# Reading a nanobody interface on a bacterial hotdog fold thioesterase, one mutation at a time

The target is a hotdog fold thioesterase from bacteria, and the binder is a nanobody.

Target sequence: MDYPQFDYSKTVMGALGIEMLEFSPERVVAVMPVTWKTHNPYGTLHGGVSVVMAETVASAGSYLFIDHQKQSAVGLEINANHIKSVAQGMVKATGKPVHIGKKTIVWEIHIVDETEDLVCISRCTMAILDKSKNEISNK

Starting nanobody: QVQLVESGGGLVQAGGSLRLSCAASGFTHSIDVEAWYRQAPGKEREWVAAIAVETGFPKYADSVKGRFTISRDNAKNTVYLQMNSLKPEDTAVYYCYVLSPDNYWGQGTQVTVSA

Predicted complex (target, then binder):
Amino acid sequence: MDYPQFDYSKTVMGALGIEMLEFSPERVVAVMPVTWKTHNPYGTLHGGVSVVMAETVASAGSYLFIDHQKQSAVGLEINANHIKSVAQGMVKATGKPVHIGKKTIVWEIHIVDETEDLVCISRCTMAILDKSKNEISNK
Amino acid sequence: QVQLVESGGGLVQAGGSLRLSCAASGFTHSIDVEAWYRQAPGKEREWVAAIAVETGFPKYADSVKGRFTISRDNAKNTVYLQMNSLKPEDTAVYYCYVLSPDNYWGQGTQVTVSA
């Protein structure tokens, strides 16, 4: 496989119900249900959960552009603006790369509700790290 | 005006080879990614191979890995798809795709693989 297989079953992605719908160089698309597991105390989607979703898209998508046998992608910076509240249904994140460099990949992620209204806009920078410096020594 | 011109499609017997070309012109921004997608009748368009221009690093869909090779000629601003060991299930319209920073698509070239 040209990229790592992601097992979400025992992760925050599995806990929140984040599922990938598209995974291609053009874009990465994920969906997530809005339920009590994703709510803030006021009964609407927690803004931080939107950020988890956005970072998931950027992190996974970066593996389309790197040598995953020698490199890894780790979050460096993420920002977000929360536009519309949503209390139930599904949200959909669409991530597109806006810069693909040797050391960083920058993503823009839009999260919409079922009516295609903007819920969150995010930008995420992934740092590309060399795995050879991160190998665990047995000695 | 941006243009993507695919060529090299055609009819070939199973086990044969074809080489697709996509000549890119008119781009005012740097090209980040070049890729090939394909669409068989009644199916959704799927990506086949991609190359990150800055690094030259190629990526392939599982269905074509080991049989197809994507490459780029920087001087001609042209991307190639060498398709070997072709199978009937490779029959599709093949589209050139460029990210720069908008999405650009070619008109497609037909590849038909007979049994």

Every structure and every outcome below is computed by a prediction model; none has been tested at the bench. Residues are numbered sequentially along each chain, not by an antibody scheme.

1. Step 1 makes one mutation in the binder's CDR2, F to I at position 57. The modelled interface improves, and I57 is carried forward. F57 rests against the target's I66 and D67, and I57 rests against the same two residues, so the list of contacts doesn't explain the gain. One inference is that a compact aliphatic side chain suits this spot better than a large aromatic ring.

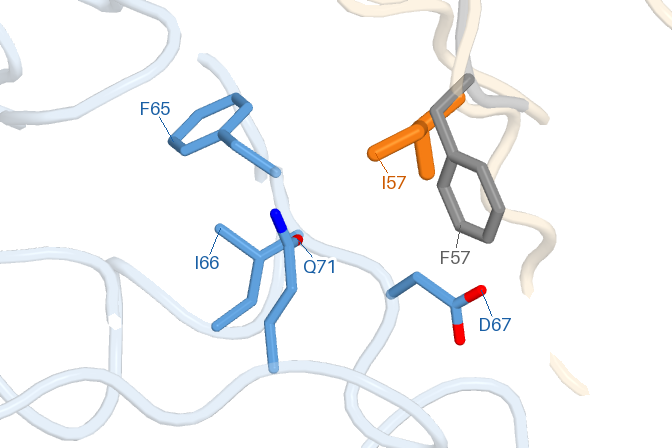
F to I at position 57, with the old side chain in gray, the new one in orange and the target's F65, I66, D67 and Q71 in blue. In every panel, a dashed line is a polar contact in that particular model; the description keeps to bonds found in a majority of the models.

2. Step 2 goes to CDR3 with L to P at position 99. The change is predicted to be strongly damaging, so L99 stays. In the best design so far, L99 lies against the target's P97. P99 loses that contact and only grazes the target's P25, F65 and I100. Contacts elsewhere go too: the binder's I57 leaves I66, K59 no longer hydrogen-bonds to the backbone of D2, and K65 no longer packs against D2. Proline is rigid and shorter than leucine, which may be why the loop no longer fits.

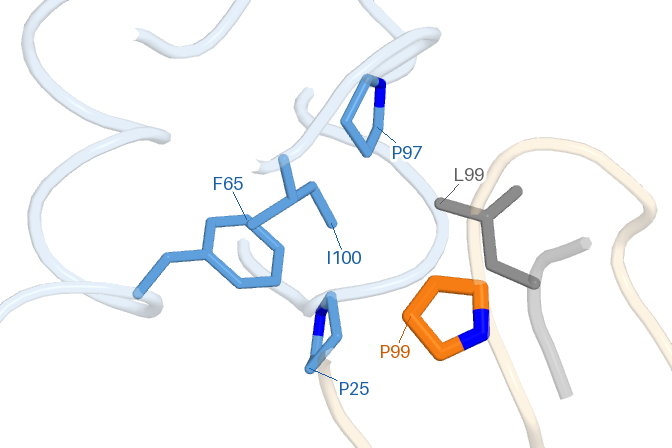
L to P at position 99, drawn with the target's P25, F65, P97 and I100.

3. Step 3 returns to CDR2 with I to R at position 57. Predicted binding is greatly reduced, and I57 is kept. I57 sits against the target's I66 and D67; with R57 the model no longer settles on a reliable placement of the binder, so there are no new contacts to interpret. Arginine is long and positively charged, and a likely reading is that this mostly greasy contact has no good place for it, even with the acidic D67 nearby.

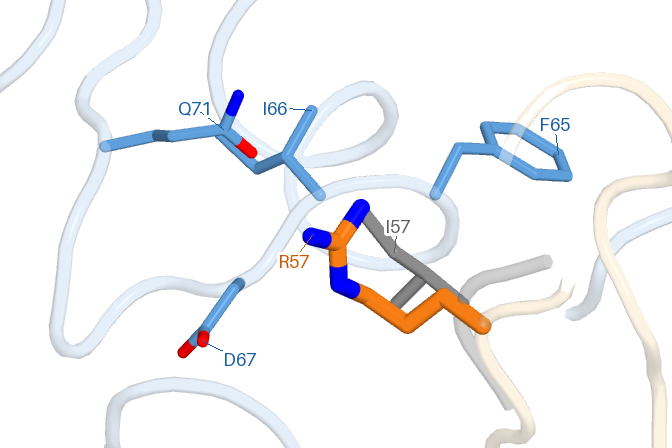
I to R at position 57, drawn with the target's F65, I66, D67 and Q71.

4. Step 4 changes CDR1, D to E at position 32. The mutation is predicted to be advantageous, and E32 joins the best design so far. D32 touches the target's I100. E32 instead rests on H99 and hydrogen-bonds to the backbone of I100. The binder's E54 also gains contact with G101, while W47 gives up its contact with L64. Both side chains carry the same negative charge, so the extra length of glutamate is the probable source of the new reach.

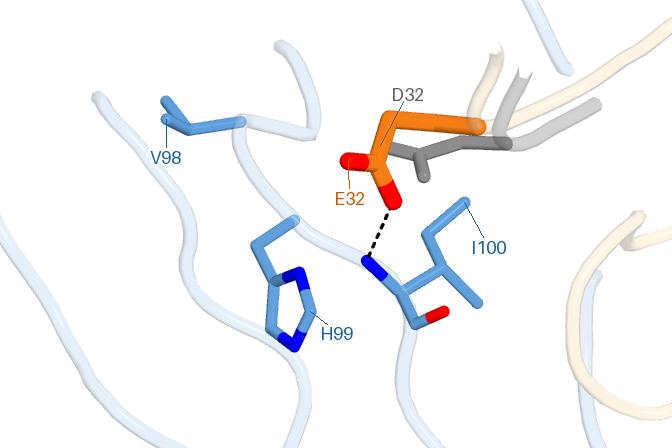
D to E at position 32, drawn with the target's V98, H99 and I100.

5. Step 5 combines three mutations: V to L at position 33 in CDR1, and A to P at position 52 and P to E at position 58 in CDR2. Together they improve the modelled interface, and all three are kept. V33 touches the target's F65 and I100; L33 keeps both and adds P25. A52 makes only slight contact with F65 and I100, whereas P52 packs firmly against them. Position 58 stays at the fringe, near D2, before and after. The binder's E54 also gains a hydrogen bond to the backbone of K102. More greasy surface against F65 and I100 may help, but this step can't divide the credit.

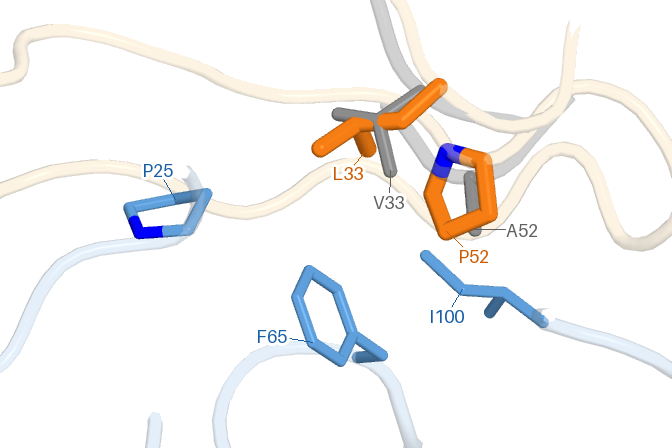
V to L at position 33 and A to P at position 52, drawn with the target's P25, F65 and I100.

6. Step 6 tests Y to replace L at position 33. The modelled interface deteriorates badly, and L33 remains. On paper the contacts look richer: Y33 still covers the target's P25, F65 and I100, and adds hydrogen bonds to the backbone of P25 and E26. The binder's I57 also regains D67. Yet Y37 loses both its hydrogen bond to S24 and its packing there, and Y97 comes away from E26. Perhaps the larger aromatic side chain crowds its neighbours, so that local gains cost more than they return.

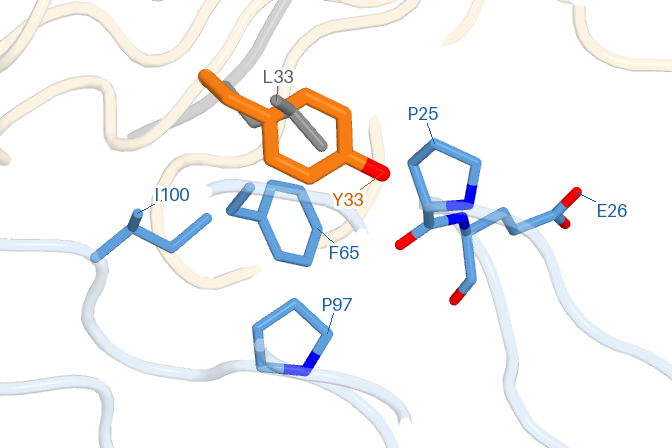
L to Y at position 33, drawn with the target's P25, E26, F65, P97 and I100.

7. Step 7 brings S to P at position 30 in CDR1, E to T at position 58 in CDR2 and L to R at position 99 in CDR3. The set is predicted to be severely damaging, and none of it is kept. R99 still covers the target's P97 and even adds a hydrogen bond to its backbone. Position 30 has no lasting contact either way, and position 58 merely brushes D2 in both versions. The visible losses lie elsewhere: the binder's E32 gives up its hydrogen bond and packing with H99, and E54 its hydrogen bond to the backbone of K102. I57 does gain D67. The contacts don't show which mutation is responsible.

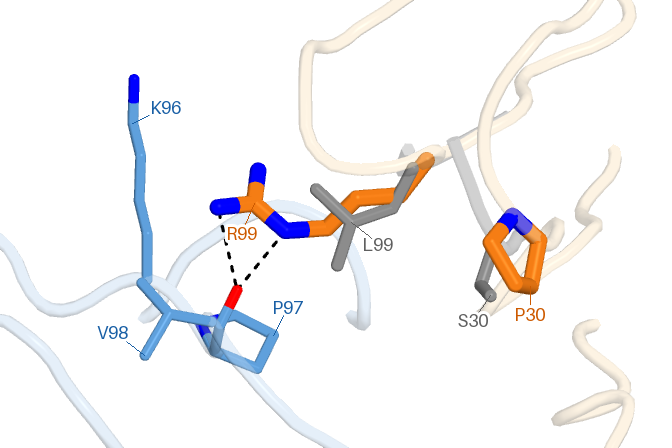
L to R at position 99 and S to P at position 30, drawn with the target's K96, P97 and V98.

8. Step 8 is E to K at position 58 in CDR2. Predicted binding is essentially unchanged, and the best design so far keeps E58. E58 makes only a passing contact with the target's D2, and K58 makes none that lasts. Reversing the charge matters little here, presumably because the side chain sits at the margin of the interface.

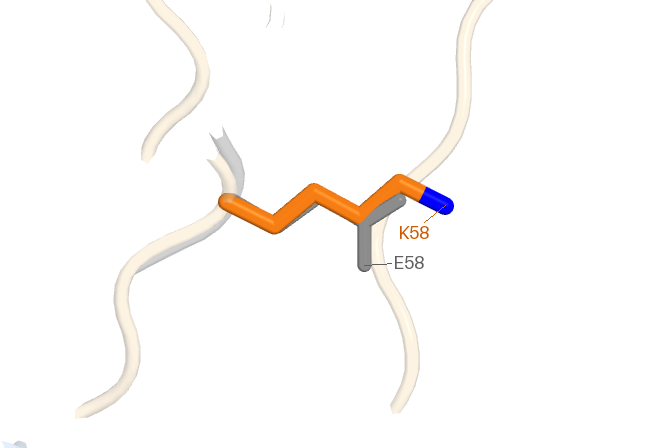
E to K at position 58, where no target residue is close enough to be drawn.

9. Step 9 strips position 33 in CDR1 back from L to G. The modelled interface deteriorates, so L33 stays. L33 fills space against the target's P25, F65 and I100; G33, with no side chain beyond a hydrogen, keeps none of these contacts. The binder's I57 picks up D67, but that doesn't make up the difference. The loss of greasy contact is the likely reason.

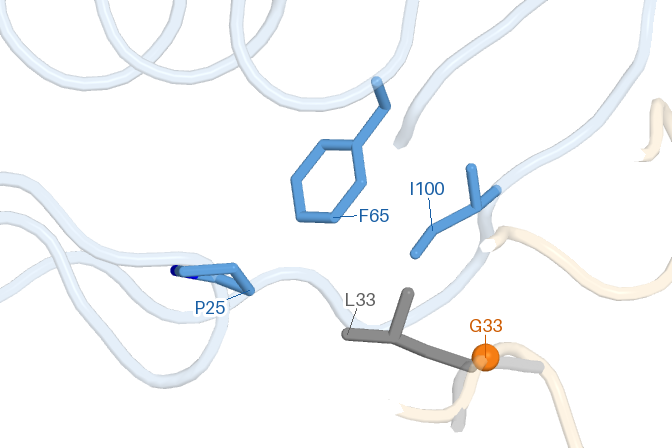
L to G at position 33, drawn with the target's P25, F65 and I100.

10. Step 10 introduces a charge in CDR3, N to E at position 103. The outcome is level with the best design so far, which keeps N103. N103 only skims the target's E26 and K96. E103 packs against K96 and forms a salt bridge with it, but also brings a negative charge close to the negative E26. Attraction to one and repulsion from the other may roughly cancel.

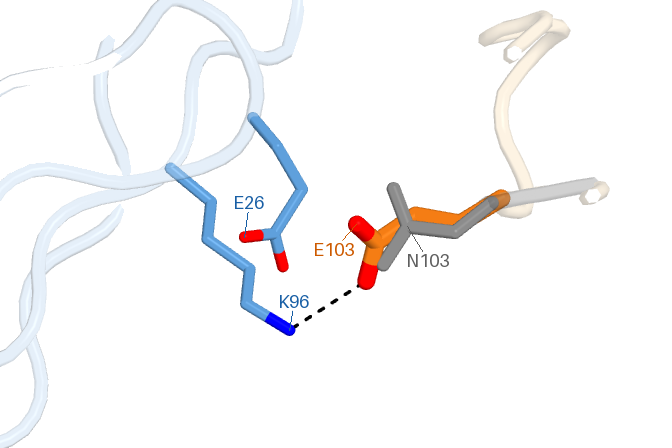
N to E at position 103, drawn with the target's E26 and K96.

11. Step 11 swaps L for I at position 33 in CDR1. Predicted binding is reduced, and L33 is retained. I33 still touches the target's F65 and I100, but it trades P25 for P97. The two side chains have the same atoms and similar greasiness, so the difference probably lies in their branching and how it fills this pocket of contacts.

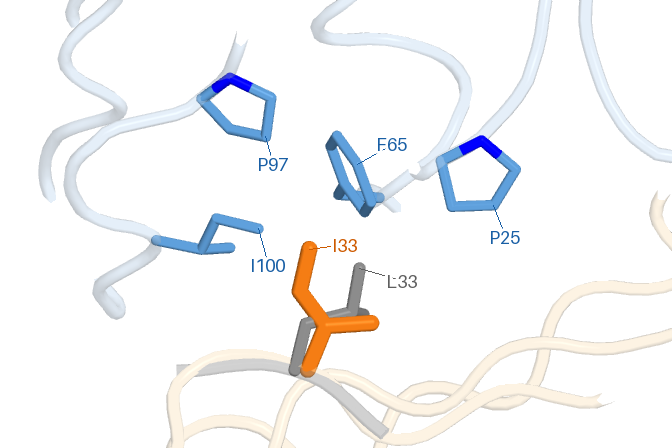
L to I at position 33, drawn with the target's P25, F65, P97 and I100.

12. Step 12 makes the reverse swap in CDR2, I to L at position 57. It is predicted to be tolerated, with no real gain or loss, and I57 stays. I57 now rests on the target's I66 alone; L57 covers both I66 and D67. The added contact brings no predicted benefit. Either aliphatic side chain seems to serve here, which fits their similar size and greasiness.

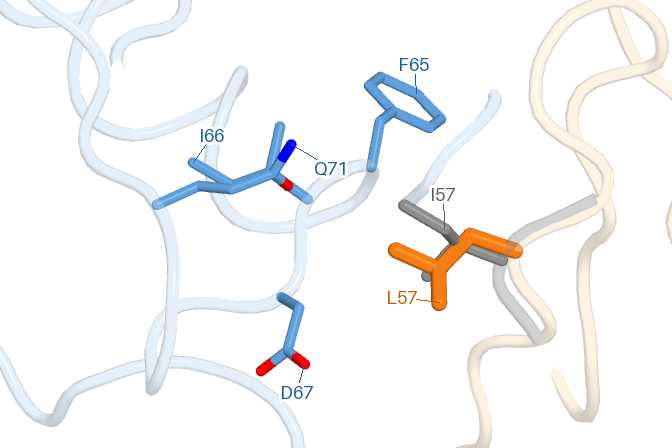
I to L at position 57, drawn with the target's F65, I66, D67 and Q71.

13. Step 13 trims CDR2 with E to A at position 54. The modelled interface holds steady, and E54 is kept. E54 packs against the target's G101 and K102 and hydrogen-bonds to the backbone of K102. A54 retains only G101. Since losing the charge and the hydrogen bond costs nothing noticeable, those contacts probably contribute little overall.

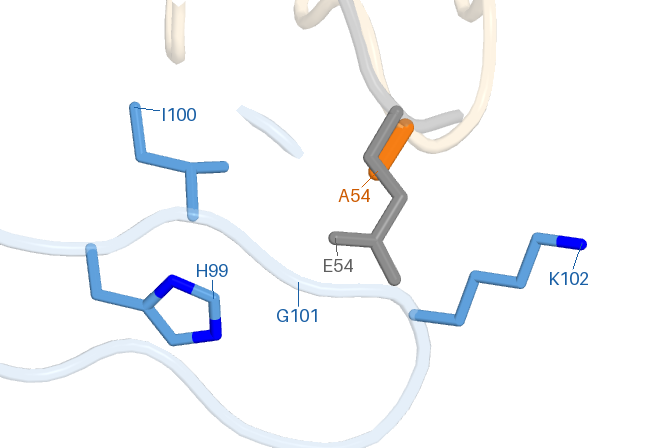
E to A at position 54, drawn with the target's H99, I100, G101 and K102.

14. Step 14 joins E to N at position 32 and L to I at position 33 in CDR1 with K to R at position 59 in CDR2. The combination is predicted to be very damaging, and all three are dropped. N32 still touches the target's I100 but loses H99 and the hydrogen bond to the backbone of I100. I33 keeps P25 and F65 but not I100. K59 hydrogen-bonds to the backbone of D2, Y63 and I66; R59 keeps only the bond at D2, and also leaves F65. Elsewhere, the binder's E54, I57 and D62 lose contacts with K102, I66 and M1. L33I alone is less harmful than this, so positions 32 and 59 probably add to the damage, in unknown shares.

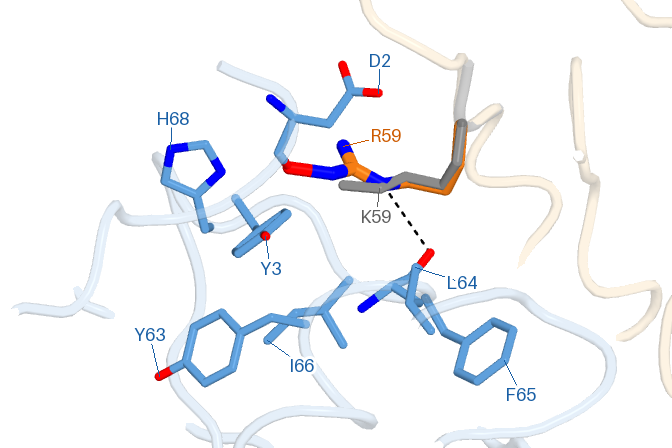
K to R at position 59, drawn with the target's D2, Y3, Y63, L64, F65, I66 and H68.

15. Step 15 cuts Y to A at position 97 in CDR3. Predicted binding stays about where it was, and Y97 remains in the best design so far. Y97 lies against the target's E26, and A97 reaches nothing. The binder's Y37 also loses its hydrogen bond and packing with S24, while L99 moves from P97 to P25 and E26. In return, the binder's R45 forms a salt bridge with E26. That new pairing of opposite charges may offset the losses.

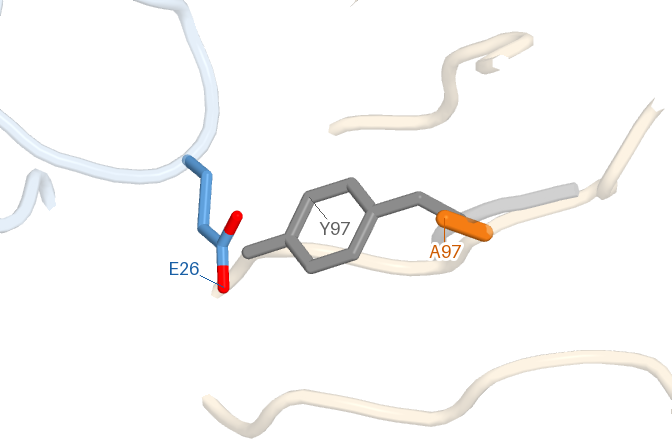
Y to A at position 97, drawn with the target's E26.

16. Step 16 enlarges position 52 in CDR2, P to Y. The mutation is predicted to be highly damaging, and P52 stays. P52 nestles against the target's F65 and I100; with Y52, the model gives no dependable arrangement of the two proteins. The likely problem is size, since tyrosine is far bulkier than proline and this position faces the target directly.

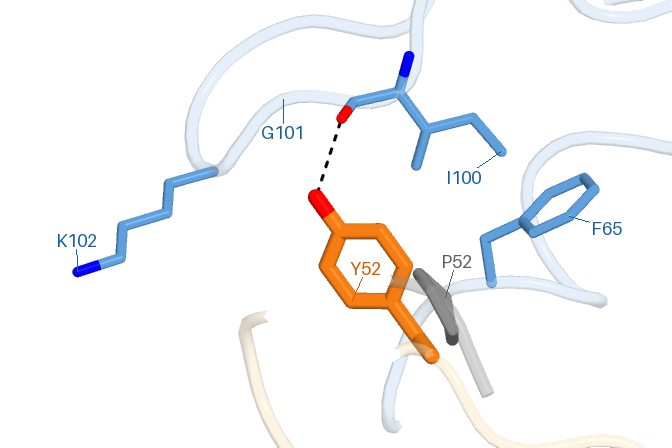
P to Y at position 52, drawn with the target's F65, I100, G101 and K102.

17. Step 17 applies A to D at position 50 and I to E at position 57 in CDR2, plus Y to F at position 97 in CDR3. Predicted binding falls sharply, and the trio is rejected. Before the change, A50 touches the target's P25, I57 touches I66 and Y97 touches E26. Afterwards the binder has no trustworthy placement. Putting negative charges where small or greasy side chains meet P25 and I66 is a plausible cause, but the three mutations can't be separated.

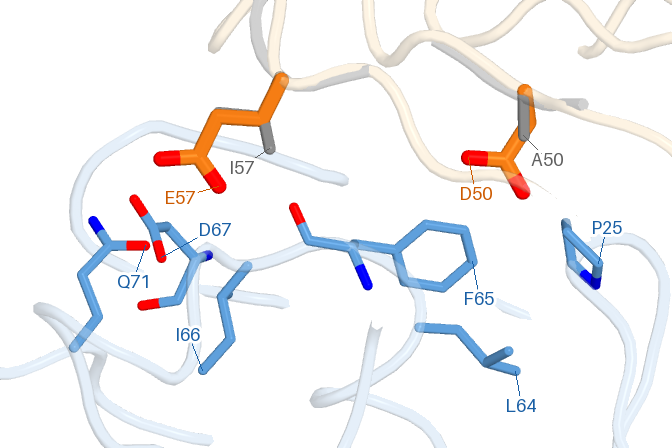
I to E at position 57 and A to D at position 50, laid onto the earlier design's pose with the target's P25, L64, F65, I66, D67 and Q71.

18. Step 18 pairs I to V at position 57 in CDR2 with two CDR3 mutations, Y to P at position 97 and L to G at position 99. The modelled interface deteriorates severely, and the best design so far is left as it was. I57, Y97 and L99 contact the target's I66, E26 and P97 respectively; the triple mutant has no reliably predicted position on the target. Proline and glycine change a loop's flexibility in opposite directions, which may disturb CDR3, though no single mutation can be blamed.

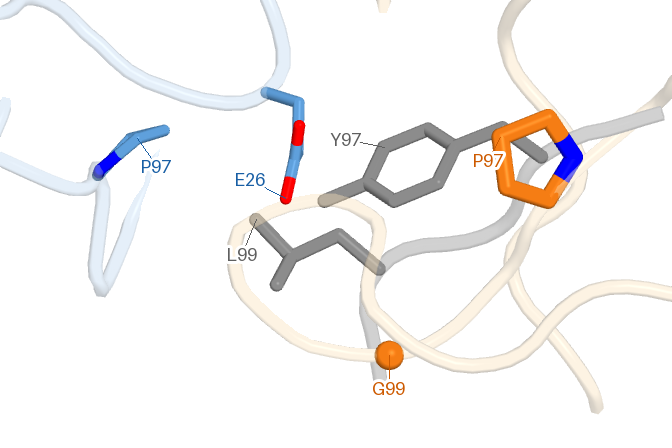
L to G at position 99 and Y to P at position 97, laid onto the earlier design's pose with the target's E26 and P97.

The best design overall is the one reached at step 5, carrying D32E, V33L, A52P, F57I and P58E. Its predicted interface is far better than that of the starting nanobody.

Final nanobody: QVQLVESGGGLVQAGGSLRLSCAASGFTHSIELEAWYRQAPGKEREWVAAIPVETGIEKYADSVKGRFTISRDNAKNTVYLQMNSLKPEDTAVYYCYVLSPDNYWGQGTQVTVSA

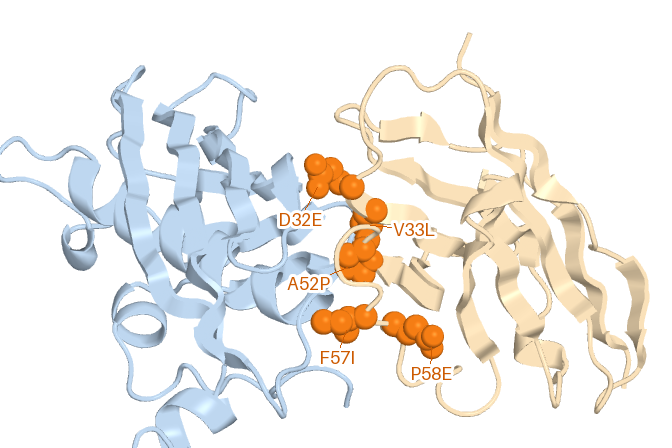
The whole final complex, with the target in pale blue, the binder in pale orange and the side chains that differ from the start as orange spheres.

**What this target wants from a binder**

The predictions favor a greasy centre that fits closely around the target's P25, F65 and I100. At position 33, leucine is preferred: glycine, isoleucine and tyrosine all do worse, so neither less contact nor more bulk helps. Proline at position 52 belongs to a successful combination, and tyrosine there is best avoided. Beside the target's I66 and D67, position 57 favors isoleucine or leucine over phenylalanine. Arginine is strongly disfavored there, and glutamate also fails, though only in company.

At position 32, glutamate is favored over aspartate, apparently for its reach to H99 and the backbone of I100. In CDR3, leucine at position 99 should be kept against P97: proline is clearly harmful, while arginine and glycine appear only in failed combinations. Lysine at position 59 makes several hydrogen bonds to the target's backbone and is worth preserving, though arginine was never tried there alone.

Positions 54, 58, 97 and 103 look more forgiving, each accepting at least one substitution without a clear change. The framework residues Y37, W47, Y60 and K65 also contact the target, K65 through a salt bridge with D2, but they were never mutated, so their importance remains open. The broadest caution is that an added hydrogen bond or salt bridge doesn't guarantee a better predicted interface: the fit of the whole surface has to survive the change.